# Side-chain replacements in an antibody Fv against a Nitrincola DUF1318 protein

The target is a DUF1318 domain-containing protein from Nitrincola.

Target sequence: MLHSSQRYLWVLLLLLLSLPAWAQSLDQAKSQGLVGEQLNGYVGIVTRSPSNELRALVTDVNQKRRALYQRSAQDASVALDVFEARAGQRLQERARPGEYIQDANGQWRRK

Starting Fv, numbered sequentially along each chain: VH: EVQLVQSGAEVKKPGESLKISCKGSGYTFTDEYIGWVRQMPGKGLEWMGIINPSKNPKRYSPSFQGQVTISADKSITTAYLQWSSLKASDTAMYYCARDEGFFNFIGMDLWGQGTLVTVSS VL: DIVMTQTPLSSPVTLGQPASISCRSSQSFDPYHGLFGFSWLQQRPGQPPRLLIYEGSDLFSGVPDRFSGSGAGTDFTLKISRVEAEDVGVYYCMQGLHFPFTFGGGTKVEIK

A model of the two together, with the target as the first chain:
């Protein structure tokens, strides 16, 4: 029979194991070369063999970015695609050395 | 030199109208937004609203909607803040500021010197 | 509206010692976006505000490197590694990503 303190330790460990892996991980996916910043302000998948978790992360990030870009473009009274391109430019400028960015030809390059 | 120069201090009575100005120079005025910020005596900064001078779309903080009018005249590179009927509670310092980066990624990178507005009987 | 909560309200500091100012936002700026419009402003006595730090950590042109910014999500920090007499004033965080734009309440830095 487990001691009371060990029972709480196992419960805490199980709760930690249930945390969503994608909640930690856009920066991690960029640093691992799995994804990169596209010219249009959205994350693109670089790896040829993306996991289901990676695809879910990218979908979630891009949905949240789209909502932000739509609101911000409306507030700035500019076309959405103009705002997206400007955001993409800034995101690529801020990418860290070794992270992927997409060029005008659609090719991935490390910074 | 890149700068925003505001009109001089104003002393007014309640009920009077007022229009203060903010002239931009040394950059392409129509490429950047101009925002207005209030600072009441001894208080912090309050964002009032913003204008795109190229086509004059403008947005106000909800607290200032209907209280002031923001405008611009791009032919003389000037933005304006105006009241139709001043109140004593309008006594404050008013700043204009440019938002470099247009999409507000950098924030307010250039500030006018301020215009002190005093409204008293 | 996004509420920006600064602490402390006042930070008396011995000349040459470090200062640290916190800003907490009511909403996360950047858990998934990679962009945030978070900045720090300085207002010296009798002067207009000036930009110090943009995008949370980038030093604006002409600002001394004793200023640094850090943070992500809802929690941001401005540090002055060694306070000088010219650093006296009020410091504001600002968010310029979600309309309406908002400032923190300010933190007064003063020499004790």

All structures and effects on binding here are computed, reflecting a model's judgment of the interface rather than any measurement.

## Step 1: aspartate in place of VH Phe105

VH Phe105 rests against Phe83, Arg86 and Arg90 on a target helix. With aspartate, the Fv is predicted to bind more weakly, so the starting design stays. No reliable pose emerges, but a short carboxylate is probably a poor substitute for the ring's broad surface, even near arginines.

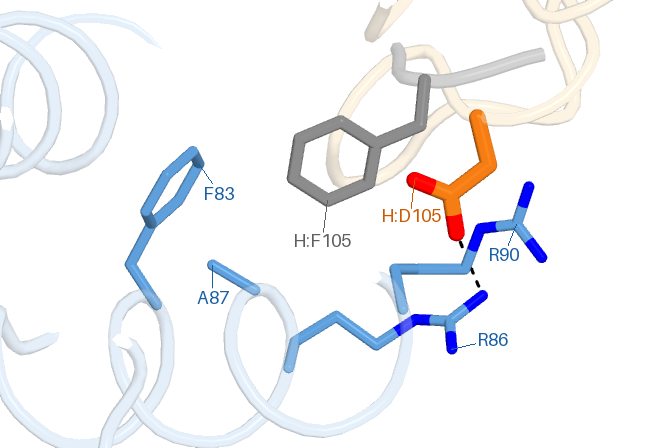
Aspartate in place of VH Phe105, with the old side chain gray, the new one orange, and target Phe83, Arg86, Ala87 and Arg90 blue. In every panel, a dashed line is a polar contact in that particular model; the description keeps to bonds found in a majority of the models.

## Step 2: phenylalanine in place of VH Gly101, glycine in place of VH Phe103, asparagine in place of VL Leu35

VH Gly101 grazes target Arg86, VH Phe103 lies against target Phe83 and Arg86, and VL Leu35 meets target Ala87 and Leu91. The modelled interface improves, and all three replacements carry forward.

VH Phe101 now covers target Val78, Phe83 and Arg86, while VH Gly103 has no lasting contact and VL Asn35 only brushes target Arg94. VH Glu100 gains a salt bridge to target Arg86. Moving the ring along the loop may seat it better, though no replacement can be credited separately.

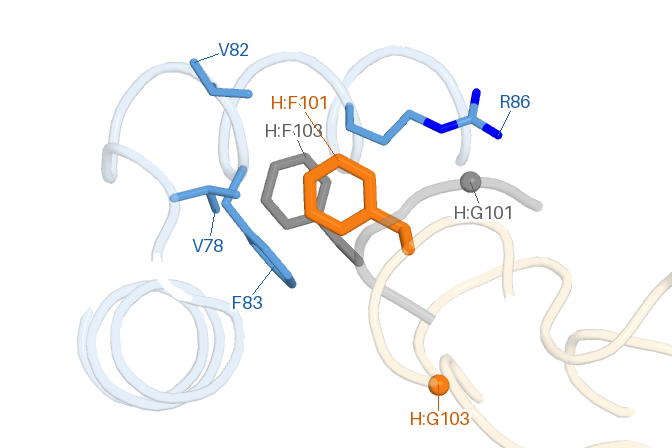
Phenylalanine in place of VH Gly101 and glycine in place of VH Phe103 near target Val78, Phe83 and Arg86, with the old binder overlaid on the new pose.

## Step 3: leucine in place of VH Phe102, glycine in place of VH Phe105 and VL His33

VH Phe102 contacts target Asp75 and Ala76, VH Phe105 spans target Phe83, Arg86, Ala87 and Arg90, and VL His33 meets target Arg65 and Leu68. Predicted binding is far weaker than for the best design so far, and the set is dropped. The model cannot place this variant with confidence, plausibly because so much packing surface disappears.

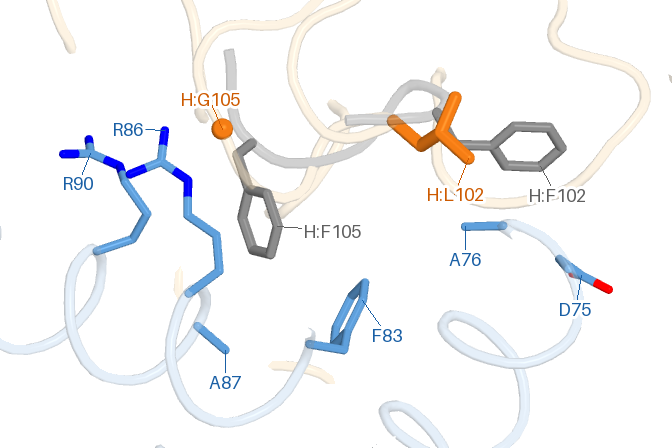
Leucine in place of VH Phe102 and glycine in place of VH Phe105, overlaid on the earlier pose near target Asp75, Ala76, Phe83 and Arg86.

## Step 4: aspartate in place of VH Ile106, arginine in place of VL Phe99

VH Ile106 has no consistent target contact, and VL Phe99 just reaches target Asp75. The modelled interface deteriorates sharply, so neither replacement stays. There is no dependable pose to inspect. Charges at these hydrophobic positions might disturb the packing that supports the loops.

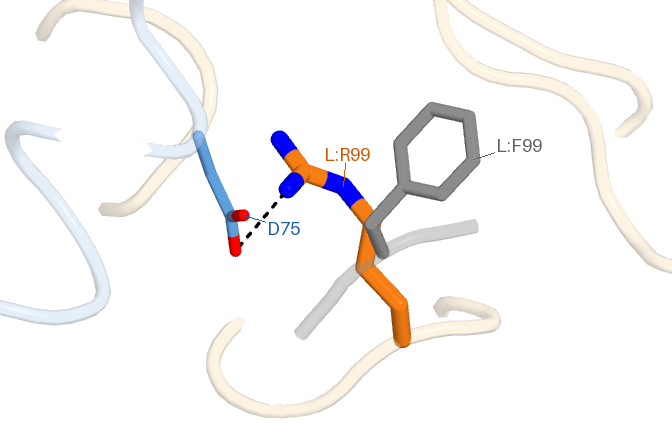
Arginine in place of VL Phe99, with target Asp75.

## Step 5: glutamate in place of VL Phe99

The same ring at the edge of target Asp75 now changes alone. The variant is predicted to bind much more weakly and is discarded. Its pose is uncertain. Repulsion from target Asp75 could contribute, but arginine was also part of a losing pair, so losing a hydrophobic side chain may matter more.

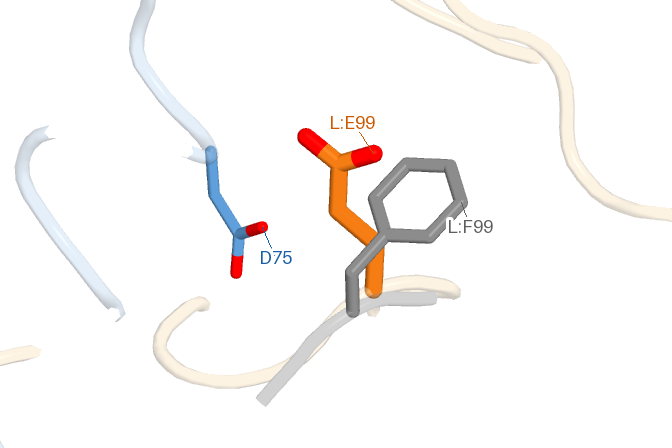
Glutamate in place of VL Phe99, overlaid on the earlier pose beside target Asp75.

## Step 6: tyrosine in place of VL Phe36 and VL Ser57

VL Phe36 sits against target Ala87, Arg90 and Leu91, while VL Ser57 skims target Arg94. A large deterioration in the modelled interface rules out the pair. No convincing pose remains. A hydroxyl may suit the largely nonpolar patch poorly, or VL Tyr57 may be too bulky.

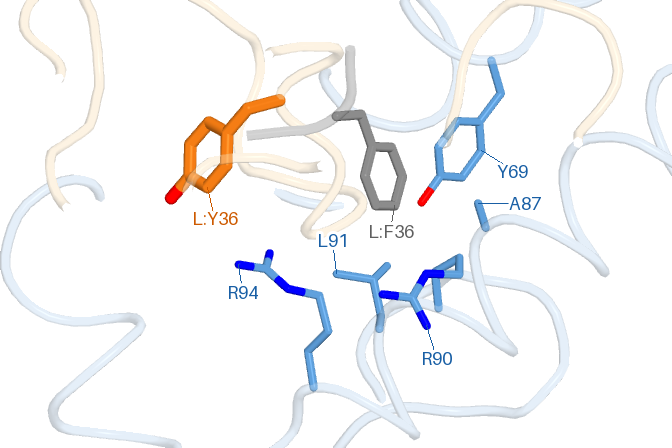
Tyrosine in place of VL Phe36, overlaid on the earlier pose near target Tyr69, Ala87, Arg90 and Leu91.

## Step 7: lysine in place of VH Arg59, glutamine in place of VH Asn104 and VL Asp58

Salt bridges link VH Arg59 to target Asp75, and VL Asp58 to target Arg90 and Arg94. VH Asn104 touches target Phe83. The Fv is predicted to bind more weakly, leaving the best design so far unchanged.

VH Lys59 keeps its bridge and VH Gln104 hydrogen-bonds to target Ser72, but VL Gln58 hardly reaches target Arg94. Removing an acid beside the arginines is a likely cost, though it is not tested alone.

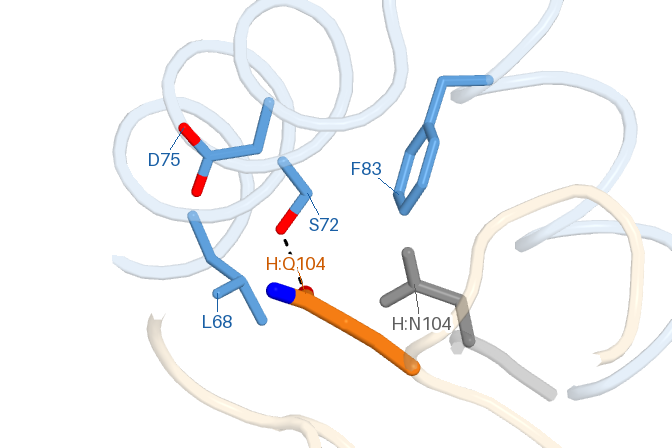
Glutamine in place of VH Asn104, with target Leu68, Ser72, Asp75 and Phe83.

## Step 8: leucine in place of VL Gly34

VL Gly34 makes a backbone hydrogen bond with target Arg94. This variant is predicted to bind more tightly and becomes the best design so far.

Leucine preserves that bond and adds packing against target Arg65 and Leu91, probably filling space that glycine leaves empty. Nearby, VL Pro31 reaches target Lys64, and VL Tyr32 gains contact with target Leu57 and a hydrogen bond to target Asp60, although some other contacts lapse.

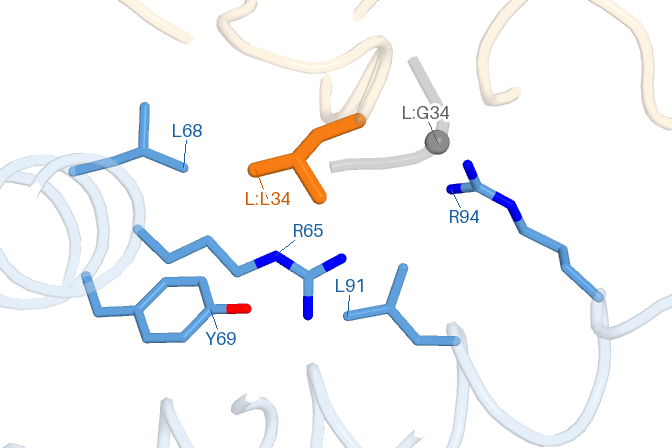
Leucine in place of VL Gly34, among target Arg65, Leu68, Tyr69, Leu91 and Arg94.

## Step 9: tryptophan in place of VL Glu55

VL Glu55 forms salt bridges with target Arg90 and Arg94. The modelled interface deteriorates markedly, and glutamate stays. Tryptophan still lies against both arginines but cannot balance their charge, suggesting that charge pairing matters more here than surface contact.

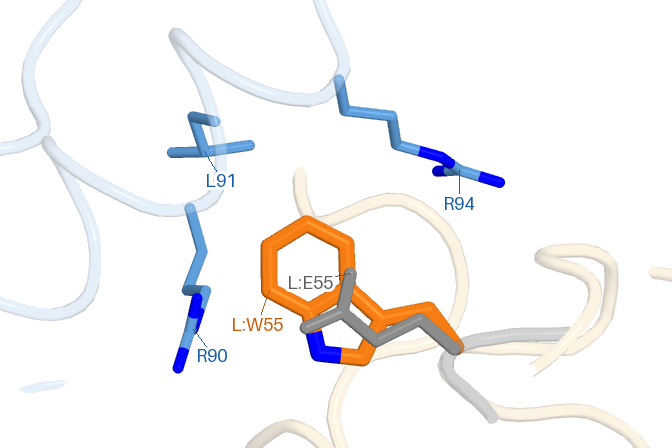
Tryptophan in place of VL Glu55, with target Arg90, Leu91 and Arg94.

## Step 10: valine in place of VH Asn104, tryptophan in place of VH Phe105, leucine in place of VL Phe29

Both VH residues touch target Phe83, with VH Phe105 also covering target Arg86, Ala87 and Arg90. VL Phe29 has no stable target contact. Predicted binding weakens greatly, and nothing is kept.

VH Val104 still meets target Phe83, but VH Trp105 does not, and VL Phe36 loses target Ala87. VL Leu29 remains uninvolved. The larger ring may fit poorly, or valine may distort the loop.

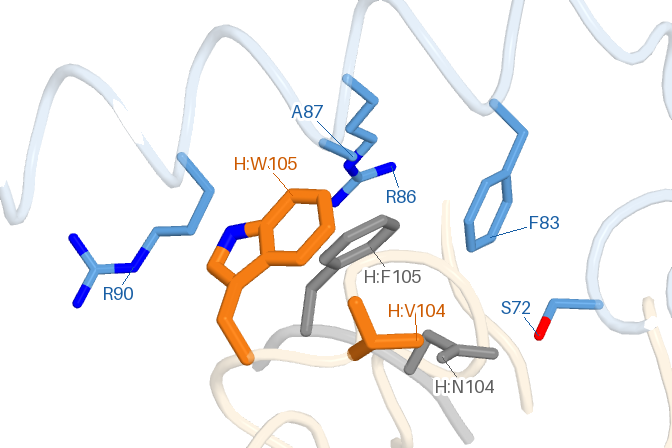
Valine in place of VH Asn104 and tryptophan in place of VH Phe105, with target Phe83, Arg86, Ala87 and Arg90.

## Step 11: leucine in place of VH Asn104

Here only the asparagine against target Phe83 changes. The Fv is predicted to bind far more weakly, so asparagine remains. Leucine touches target Leu68 as well as Phe83, while VH Phe101 loses target Val78. These contacts do not explain so large a drop. Perhaps the small polar residue helps shape the loop.

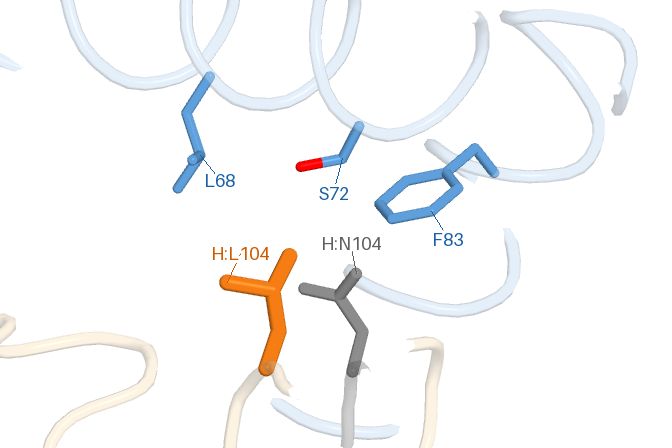
Leucine in place of VH Asn104, with target Leu68, Ser72 and Phe83.

## Step 12: alanine in place of VL Pro31, leucine in place of VL Phe99

VL Pro31 leans on target Lys64, whereas VL Phe99 now lacks a persistent target contact. The modelled interface deteriorates, and the pair is set aside. VL Ala31 loses its hold, while VL Leu99 contacts target Asp75, including through a backbone hydrogen bond. Losing proline's packing and rigidity may outweigh that gain.

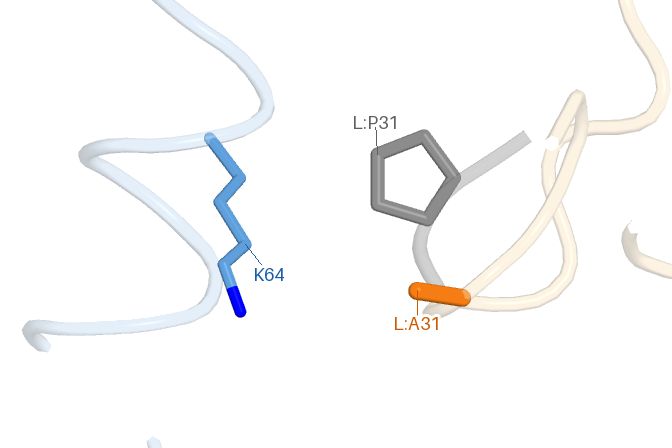
Alanine in place of VL Pro31, beside target Lys64.

## Step 13: leucine in place of VH Pro57, methionine in place of VL Tyr54, lysine in place of VL Glu55

VH Pro57 has no regular target partner, framework residue VL Tyr54 grazes target Arg90, and VL Glu55 bridges target Arg90 and Arg94. Much weaker binding is predicted, and the best design so far stands. The pose is unresolved, but lysine facing arginines is the most plausible cause.

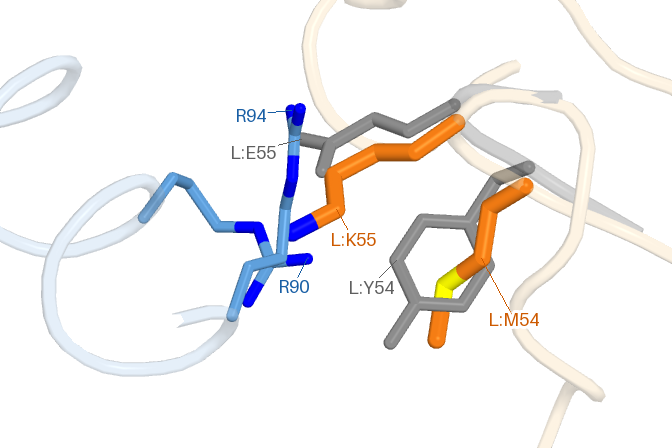
Methionine in place of VL Tyr54 and lysine in place of VL Glu55, overlaid on the earlier pose near target Arg90 and Arg94.

## Step 14: tryptophan in place of VH Phe105, glycine in place of VL His33, phenylalanine in place of VL Leu34

VH Phe105 lies along the target helix from Phe83 to Arg90. Both VL residues make backbone hydrogen bonds with target Arg94, and VL Leu34 also contacts target Arg65 and Leu91. The modelled interface deteriorates severely, so none carries forward.

The pose shifts. VL Phe34 adds target Leu68, but both hydrogen bonds disappear, VH Trp105 loses the arginines, and VH Glu100 loses its salt bridge. Extra bulk and a looser loop could both contribute.

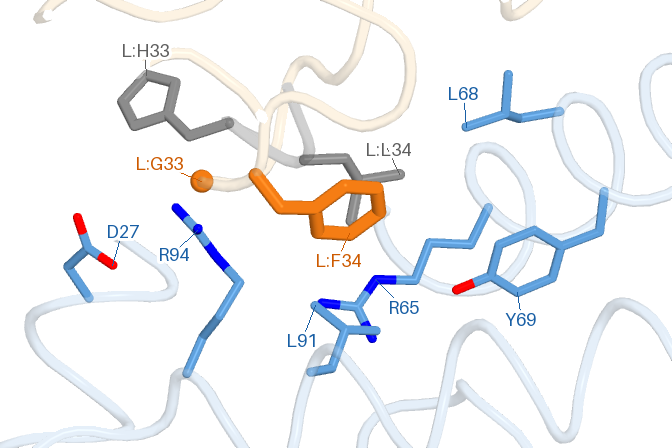
Glycine in place of VL His33 and phenylalanine in place of VL Leu34, with target Asp27, Arg65, Leu68, Leu91 and Arg94.

## Step 15: leucine in place of VH Phe101, glycine in place of VL His33

VH Phe101 covers target Val78, Val82, Phe83 and Arg86, and VL His33 has its backbone bond with target Arg94. This pair is predicted to bind far more weakly and is dropped. VH Leu101 leaves that patch for target Ala76, while VL Gly33 only brushes target Leu26 and Leu91. Either lost ring could be responsible.

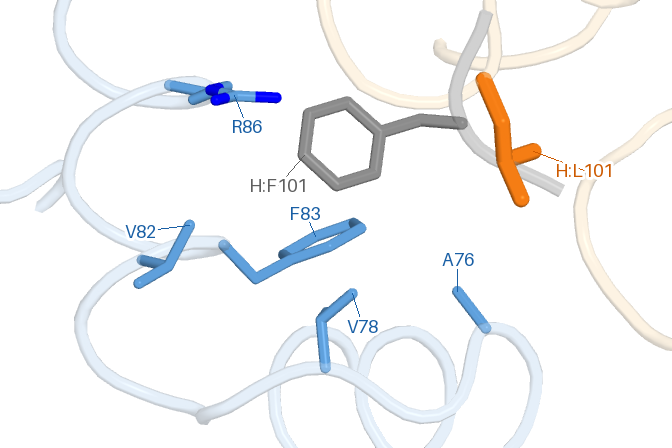
Leucine in place of VH Phe101, with target Ala76, Val78, Val82, Phe83 and Arg86.

## Step 16: glutamate in place of VL Asp58, leucine in place of VL Phe99

VL Asp58 pairs with target Arg90, and VL Phe99 has no sustained target contact. The modelled interface improves, and both replacements are kept.

VL Glu58 lies along target Arg94 and forms a salt bridge with target Arg96, while VL Phe36 gains target Tyr69. Glutamate's longer reach is a plausible reason. VL Leu99 makes no lasting target contact, but it could help indirectly.

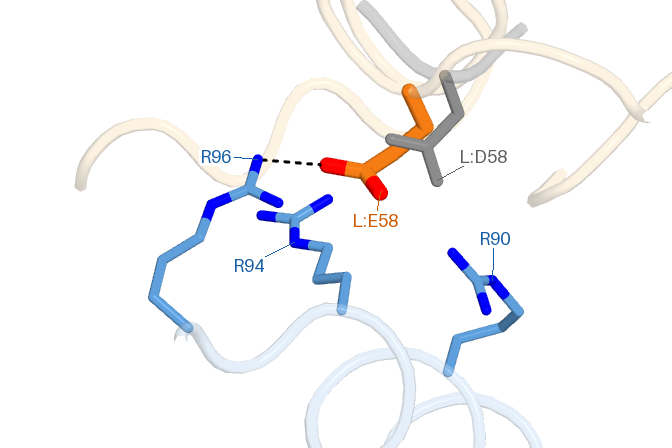
Glutamate in place of VL Asp58, with target Arg90, Arg94 and Arg96.

## The final design and what the predictions favor

The best design overall comes from step 16 and is predicted, with a confidently modelled interface, to bind far more tightly than the start. Its new residues are VH Phe101 and Gly103, and VL Leu34, Asn35, Glu58 and Leu99.

Final Fv: VH: EVQLVQSGAEVKKPGESLKISCKGSGYTFTDEYIGWVRQMPGKGLEWMGIINPSKNPKRYSPSFQGQVTISADKSITTAYLQWSSLKASDTAMYYCARDEFFGNFIGMDLWGQGTLVTVSS VL: DIVMTQTPLSSPVTLGQPASISCRSSQSFDPYHLNFGFSWLQQRPGQPPRLLIYEGSELFSGVPDRFSGSGAGTDFTLKISRVEAEDVGVYYCMQGLHLPFTFGGGTKVEIK

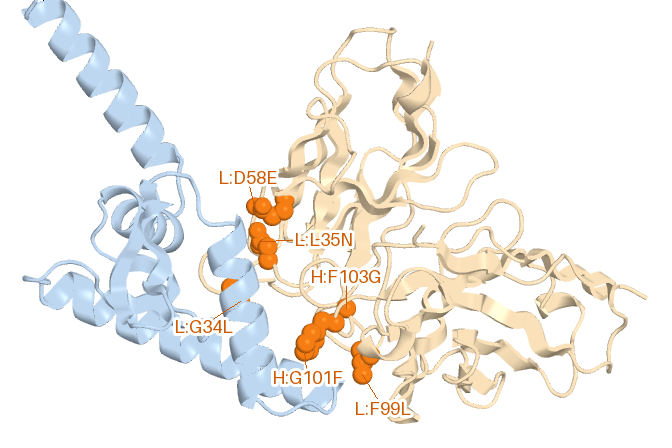
The final complex, with the target pale blue, the Fv pale orange, and side chains that differ from the start as orange spheres.

The predictions favor hydrophobic packing on the target's helices, with acids beside its arginines. That means phenylalanines at VH 101 and 105 around target Phe83, and VL Leu34 and Phe36 against target Leu91. Glutamates at VH 100, VL 55 and VL 58 pair with target Arg86, Arg90, Arg94 and Arg96. VL Pro31, Tyr32 and His33 extend the interface toward target Lys64, Asp60 and Asp27.

Single replacements give the clearest support for VL Leu34, VL Glu55, VH Asn104 and VH Phe105. The predictions argue against removing the acid at VL 55, replacing the small polar residue at VH 104, losing the ring at VH 105, or putting a charge at VL 99. Tryptophan at VH 105 and glycine at VL 33 also look unfavorable, although both appear only alongside other replacements.